# Reshaping a nanobody against a DUF1330 protein

Our target was a DUF1330 domain-containing protein from Hyphomicrobiales: MPAYVVIEVEVTEPAAYEEYRSQVPATIQKHGGKPLARGFTERLEGDTPFDRMSVIEFPDAETARTWFGSDEVRILNAMRQKSARSSAKLIVPS

We began with this nanobody, numbered sequentially along its chain: QVQLQESGGGLVQAGGSLRLSCTYSGQTFSIDAIGWFRQAPGKERETVATIYWIGDYTQYADAVKGRFTISRDNAKDTVYLEMNSLKPEDTAVYYCASRDESGWDLDYTNWGQGTQVTVSS

Structure prediction before any mutation:
Amino acid sequence: MPAYVVIEVEVTEPAAYEEYRSQVPATIQKHGGKPLARGFTERLEGDTPFDRMSVIEFPDAETARTWFGSDEVRILNAMRQKSARSSAKLIVPS
Amino acid sequence: QVQLQESGGGLVQAGGSLRLSCTYSGQTFSIDAIGWFRQAPGKERETVATIYWIGDYTQYADAVKGRFTISRDNAKDTVYLEMNSLKPEDTAVYYCASRDESGWDLDYTNWGQGTQVTVSS
């Protein structure tokens, strides 16, 4: 069953964030992920700072965890955290 | 759809100045960056300068740093490239292009028609 990674950001350091985002797509493809949606978000409700969101589909939760925890992506995740306020969540299929 | 239109090109002597304009219209709410690119005859197209919508952060190619300035005027839906201290090697067709936040591969997907800049010695 597919699993989904949802990443939300508010960019705080544009140059560093651009360096991060330029490298991520190749890692998604390498691990068999499929980009579903991304874009600026409109706040319908709530008081979070995030104004950008990405949704990435993986074949299963194990694959999503392997991608997120890989050495290459851990470096990129650190870059994201230094350049943006951000959360990343995994929707685990039941 | 985003539409882009360049203007302001022309013939100028070395050491001179020009200002290019890139007016954008259509579904512009998705734009996250506009770049200026140039292509000289027999050469590959290269990035000249980029302005990102967040913070109006700018980047420049090494060859134009200190001479060119990219800026944005939101009221006029226009991005400018001010080119000073022009050199014959700056001769090229200049294009503006936009990148959408919704894109995954960071490609510039909407392009203008281009405007010729010719710098004579």

None of these binders was made or tested; their structures and binding effects are all predictions.

## The binder's loops around target Arg21 and Arg38

The first variant combined D32W in CDR1 with R99E and G103Q in CDR3, and its predicted complex was about as tight as that of the starting design, our baseline. Binder Trp32 traded a salt bridge with target Arg21 for broader packing and a hydrogen bond to target Glu18. Reversing the charge at 99 swapped attraction to Glu18 for attraction to Arg21, leaving a like charge nearby either way. Gln103 added a backbone hydrogen bond to target Arg38. Gains and losses may have cancelled, and the baseline stayed.

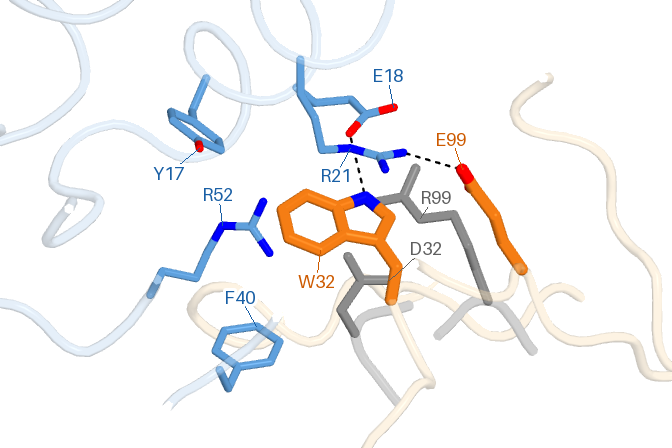
D32W and R99E, old side chains in gray and new in orange, with target residues including Glu18, Arg21 and Phe40 in blue. Dashes in these pictures mark polar contacts in a single prediction; some don't hold up in repeat predictions, and the text doesn't count them.

Introduced alone, G103A was a predicted improvement. Gly103 had only grazed the target, whereas Ala103 made a backbone hydrogen bond to target Arg21, as did binder Glu101. Alanine is less flexible than glycine, so it may have steadied CDR3. This became the baseline.

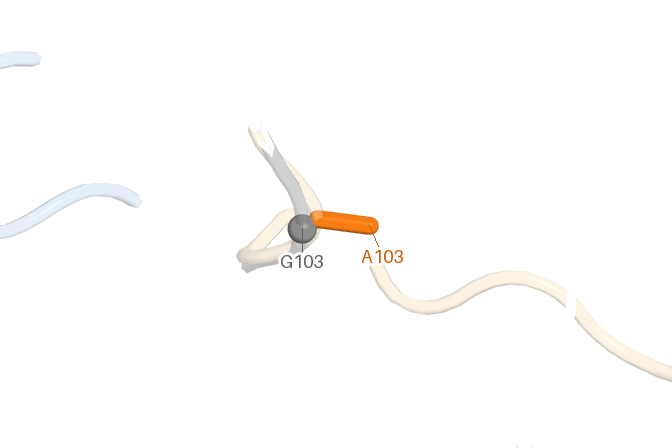
G103A, with no target residue near enough to draw.

Following Y52W, W104Q and L106G, the binder was expected to bind far less tightly. Its Tyr52 had rested against target Glu18, Leu106 against target Arg21 and Ser22, and Trp104 across a largely nonpolar patch including target Ile28, Pro35 and Ile56. No reliable pose emerged. Losing the large ring at 104 plausibly hurt, but the replacements could not be judged separately.

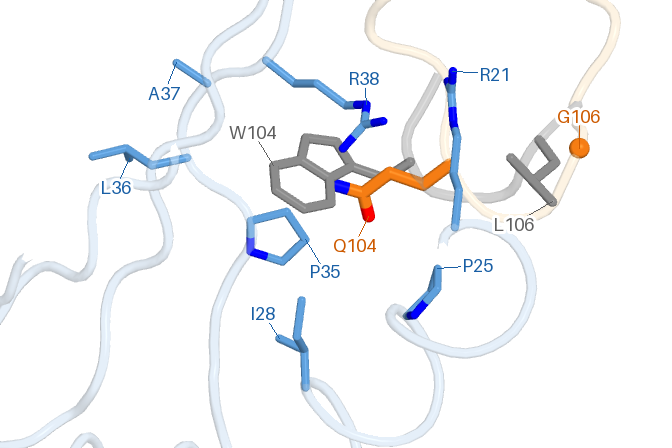
W104Q and L106G laid onto the baseline pose, near target Arg21, Ile28 and Pro35.

Given D32Y, E101D and W104Y, the model expected greatly diminished binding and could not place the binder with confidence. Asp32 had paired with target Arg21 and Arg52, and Glu101 with both of those and Arg38. The variant removed one acid, shortened the other and shrank the ring at 104, any of which might have mattered.

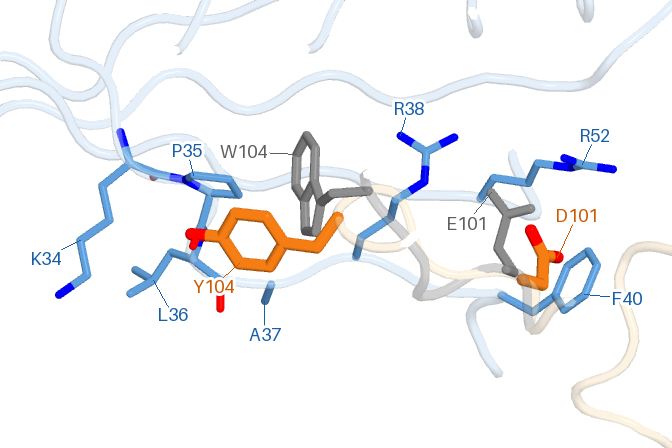
E101D and W104Y laid onto the baseline pose, near target Pro35, Arg38 and Arg52.

Applied to CDR1, F29V was predicted to be roughly neutral. Phenylalanine and valine both merely brushed target Phe40, suggesting that the binder's ring had contributed little there. The replacement was not kept.

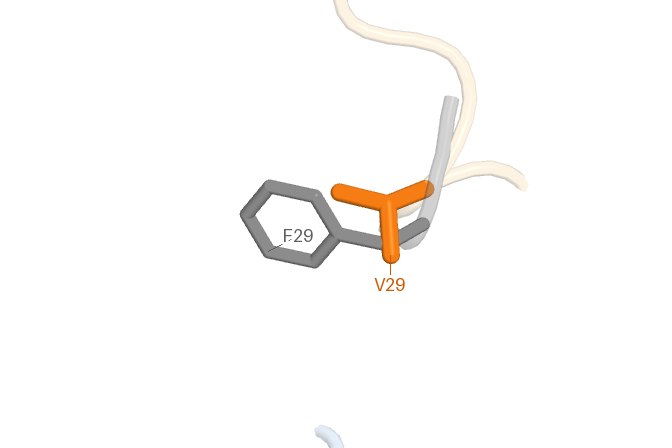
F29V, with no target residue within drawing range.

With D32Y, Y52Q and I54V, the predicted complex was much looser than the baseline's, and its geometry was uncertain. Tyrosine removed the charge behind Asp32's salt bridges. In CDR2, smaller side chains replaced Tyr52, which had lain against target Glu18, and Ile54, which had touched target Val11, Pro14 and Arg52. Charge pairing and packing may have suffered together.

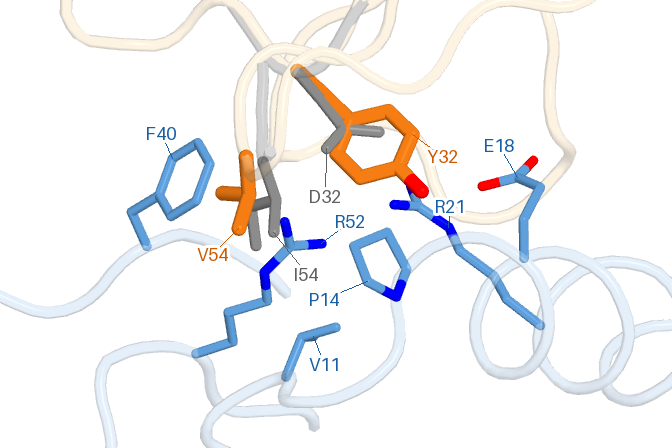
D32Y and I54V laid onto the baseline pose, near target Val11, Pro14 and Arg21.

## CDR3 position 101 and the target's arginines

Introduced together, R99I, E101D and W104Y were a large predicted setback, leaving no dependable pose. Isoleucine could not reproduce Arg99's salt bridge to target Glu18. E101D and W104Y had also appeared together in an earlier loss, casting suspicion on the shorter acid, the smaller ring, or both.

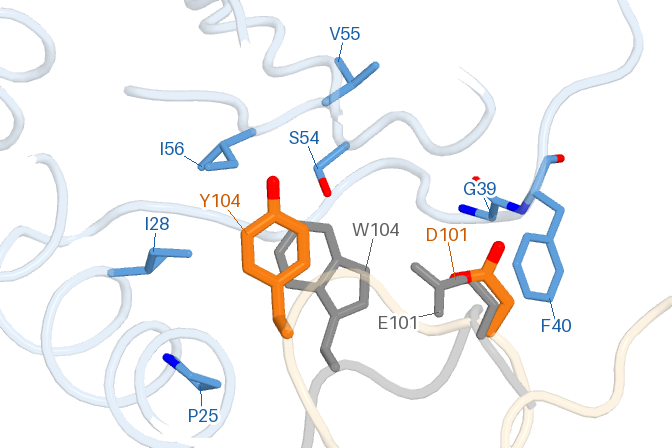
W104Y and E101D laid onto the baseline pose, near target Ile28, Phe40 and Ile56.

Following E101F and W104Y, much weaker binding was expected, again without a settled arrangement. Phenylalanine offered the target's arginines no counter-charge, and tyrosine had less surface than tryptophan for the nonpolar patch. Either could explain the loss.

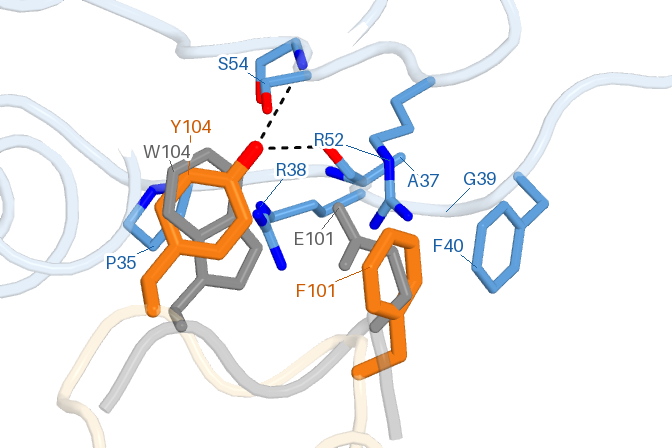
W104Y and E101F beside target Pro35, Arg38, Phe40 and Arg52.

Given E101Q alone, the model expected sharply diminished binding and found no convincing pose. Here we can assign the effect to a single position. Glutamine is nearly the same size as glutamate and can still form hydrogen bonds, but it is neutral. Glu101's salt bridges to target Arg21, Arg38 and Arg52 therefore appeared central to the interface.

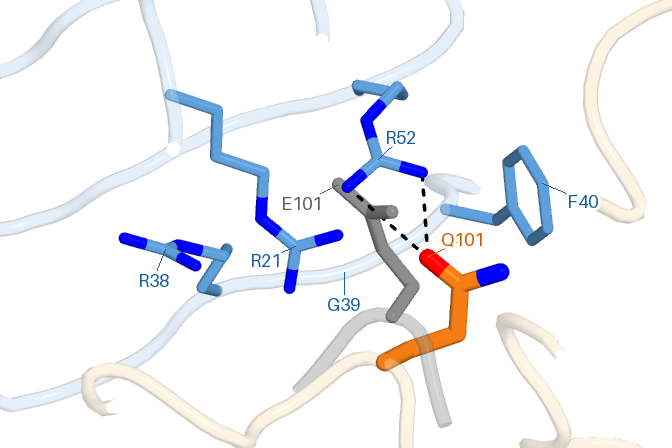
E101Q among target Arg21, Arg38 and Arg52.

## CDR2, CDR3 and the target's helical face

Applied together, I54V, G55N and L106D were predicted to be beneficial. Val54 kept isoleucine's contacts with target Val11 and Pro14 but lost Arg52, while Asn55, like the glycine before it, made no lasting contact. Where Leu106 had simply leaned on target Arg21, Asp106 formed a salt bridge and still touched target Ser22. That pairing may have outweighed repulsion from target Glu18, although it was not isolated. All three replacements entered the baseline.

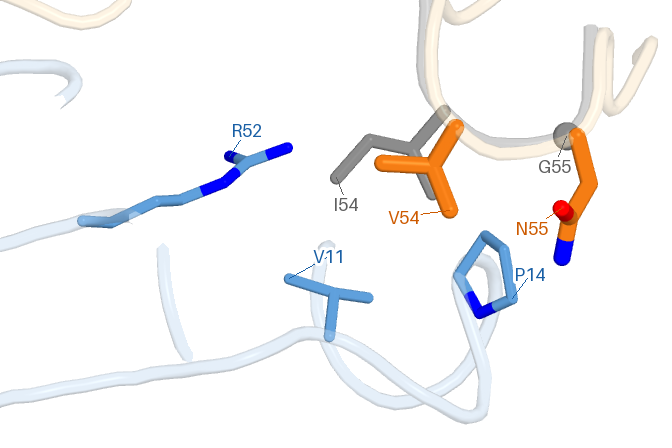
I54V and G55N near target Val11, Pro14 and Arg52.

The complex bearing D32S, R99Y and D106N was predicted to be far looser, with no trustworthy pose. Each replacement removed a charge used in salt bridges: Asp32's to target Arg21 and Arg52, Arg99's to target Glu18, and Asp106's to Arg21. Relieving the nearby like-charge repulsions apparently did not compensate.

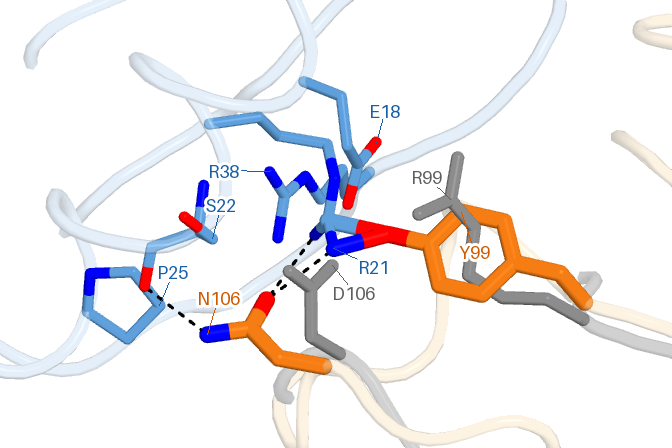
D106N and R99Y near target Glu18, Arg21 and Ser22.

Introduced as a pair, Y52F and E101D were a large setback for modelled binding. Phe52 still lay against target Glu18, despite lacking tyrosine's hydroxyl. Asp101, a carbon shorter than glutamate, lost the salt bridges to the target's arginines and instead hydrogen-bonded to the backbone of target Phe40. Binder Trp104 and Asp106 also lost touch with target Ala37 and Ser22, respectively. The missing charge pairs seemed the likeliest cause.

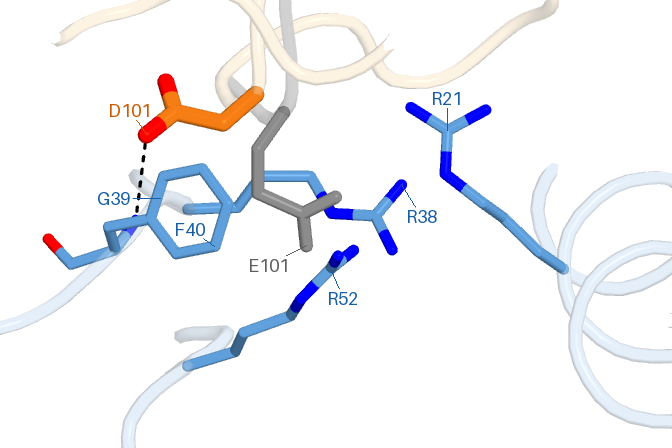
E101D with target Arg21, Arg38, Phe40 and Arg52.

Following F29S and E101D, the binder was expected to hold less tightly. Position 29 only skimmed target Phe40 before and after. Asp101 again gave up the salt bridges for a hydrogen bond to Phe40's backbone. Seeing this with a different companion replacement suggested that the shorter acid sat poorly in this version of CDR3.

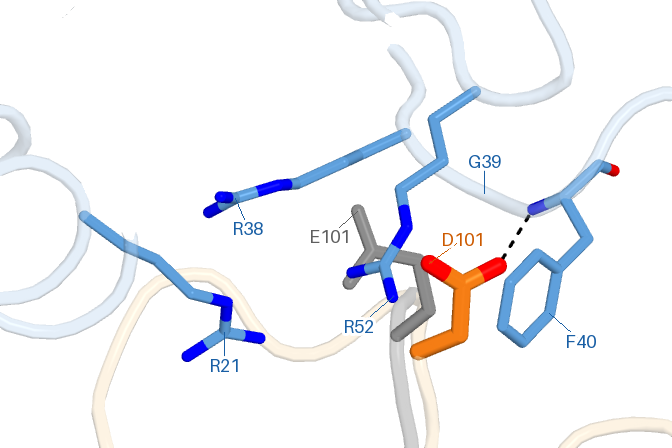
E101D beside target Arg38, Gly39 and Phe40.

Given Y52K, R99K and D106A, the model expected much poorer binding and left the pose unresolved. The binder lost its aromatic ring against target Glu18 and an acid paired with target Arg21. Lys99 preserved the positive charge, though perhaps not the geometry of arginine's bridge to Glu18.

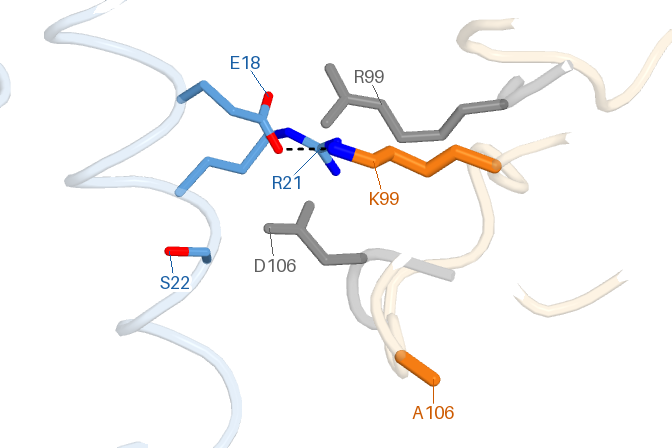
R99K and D106A near target Glu18, Arg21 and Ser22.

Applied to the baseline, S30G and Y52P were predicted to be strongly detrimental. Binder Ser30 had scarcely reached target Phe40, whereas Tyr52 had sat against target Glu18. Proline removed that aromatic surface and may have distorted CDR2's backbone, but there was no credible pose to check this against.

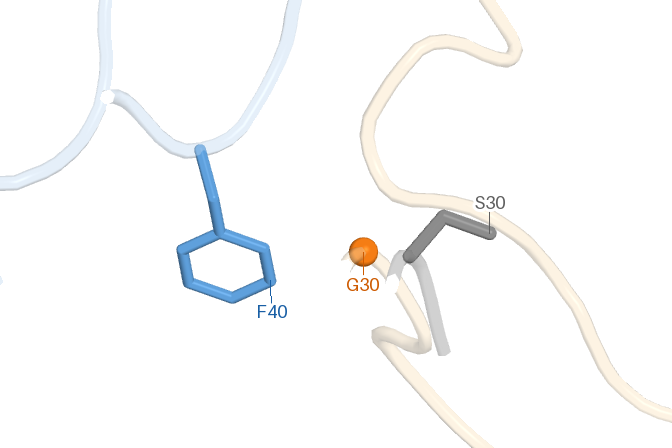
S30G near target Phe40.

## CDR3 and the surface around target Phe40

With R99W and A103Y, the computed complex was far looser, and the binder's placement was doubtful. Tryptophan could not keep Arg99's salt bridge to target Glu18, and tyrosine added bulk where Ala103 had hardly met target Arg21 and Arg38. Lost charge and crowding were both possible reasons.

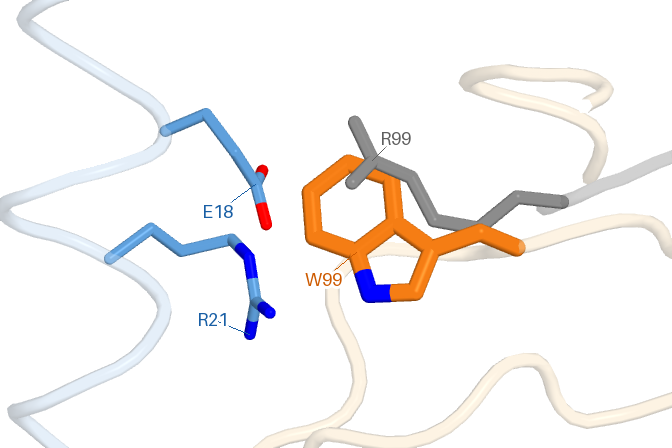
R99W beside target Glu18 and Arg21.

Introduced together, Y52F, E101D and A103K were a predicted improvement and became the baseline. Phe52 stayed against target Glu18, and this time Asp101 kept the salt bridges to target Arg21, Arg38 and Arg52. Binder Trp53 and Val54 gained packing against target Phe40, and Trp104 reached target Pro25. Binder Asp32 lost its contacts with Phe40 and Arg52 but escaped Glu18's like charge.

Recall that Y52F and E101D had fared far worse on the same baseline, so A103K made the difference in this combination. Yet Lys103 had no steady contact with the target. It may have reshaped the loop to suit the shorter acid, though the contacts do not show how.

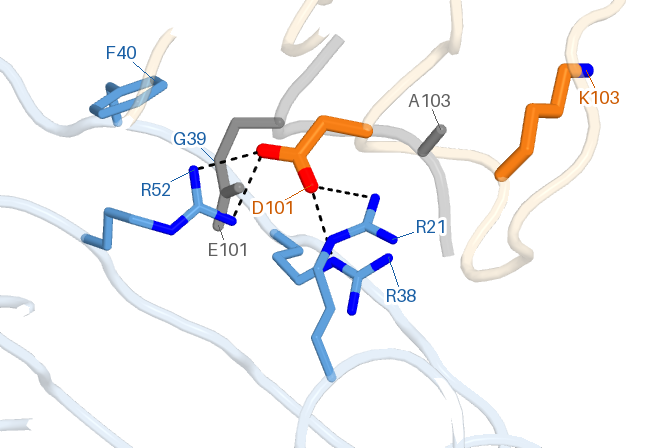
E101D and A103K with target Arg21, Arg38 and Arg52.

Following Y57L and D101Y, the binder was expected to bind much less tightly. Leu57 preserved tyrosine's contacts with target Pro14 and Ala15. Tyr101 lay against target Arg38, Gly39, Phe40 and Arg52 but could form no salt bridges, and binder Asp32 lost its own to target Arg21. Trp53 and Val54 in CDR2 also left Phe40. Packing at 101 seemed a poor substitute for charge.

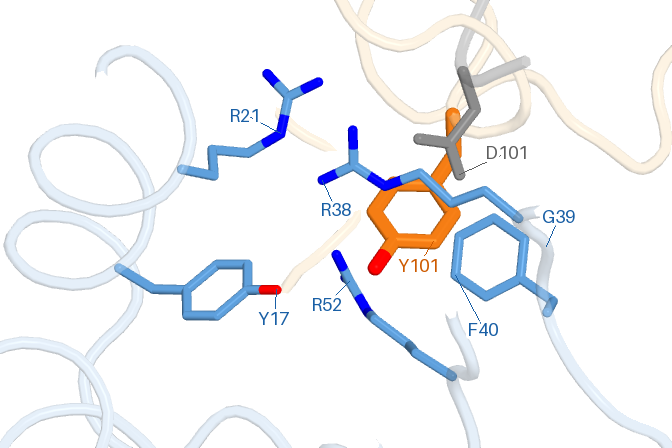
D101Y among target Arg21, Arg38, Phe40 and Arg52.

Given F29S and D105S, the model expected improved binding, and both were kept. Binder position 29 made no persistent contact as either residue, and Ser105, like Asp105, only grazed target Arg21 and Arg38. The contacts did not explain this gain.

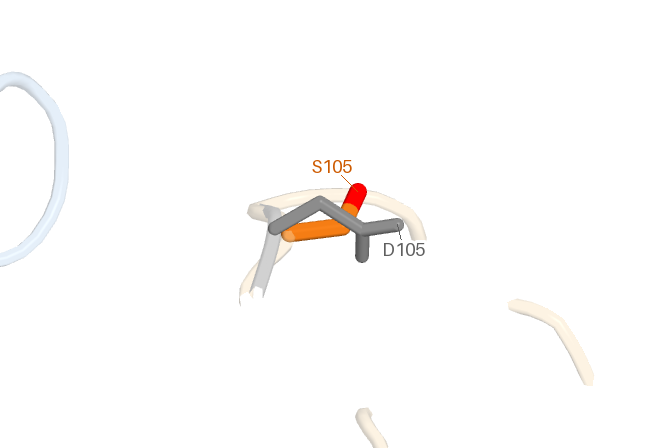
D105S, with no target residue close enough to show.

## The interface as a whole

The best design, predicted to bind far better than the start, carried F29S, Y52F, I54V, G55N, E101D, G103K, D105S and L106D: QVQLQESGGGLVQAGGSLRLSCTYSGQTSSIDAIGWFRQAPGKERETVATIFWVNDYTQYADAVKGRFTISRDNAKDTVYLEMNSLKPEDTAVYYCASRDDSKWSDDYTNWGQGTQVTVSS

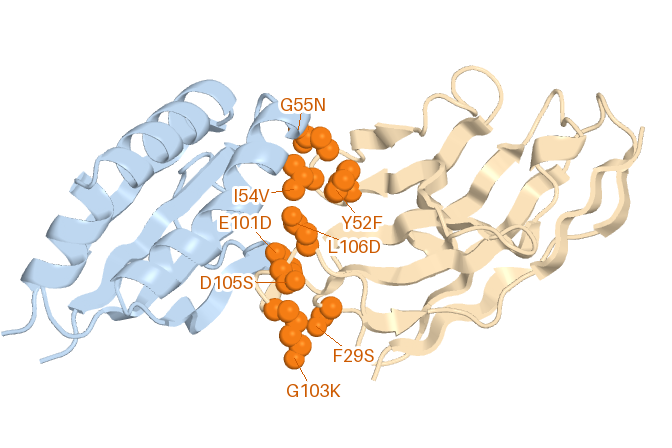
The final complex, with the target pale blue, the binder pale orange and side chains changed from the start as orange spheres.

So what does this target want? Most clearly, the predictions favored an acid at binder position 101, placed to pair with target Arg21, Arg38 and Arg52. Glutamate managed this with a small residue at 103, while aspartate did so only alongside Lys103. Around it, the favored design used Asp32 and Asp106 to engage target Arg21, and Arg99 to engage target Glu18.

For packing, the predictions favored designs with Trp104 on the target patch around Ile28, Pro35 and Ile56, and tyrosine or phenylalanine at binder position 52, although alternatives at both were tried only in combinations. In the final model, binder Trp53 and Val54 covered target Phe40, Tyr57 rested on target Pro14 and Ala15, and Asn55 hydrogen-bonded to the backbone of target Val11.

The predictions argued against neutralizing position 101 and, less directly, against shrinking Trp104 or removing the surrounding salt bridges together. They also favored judging CDR3 replacements with their neighbors, since even a residue with no steady target contact could change whether an acid reached its partners.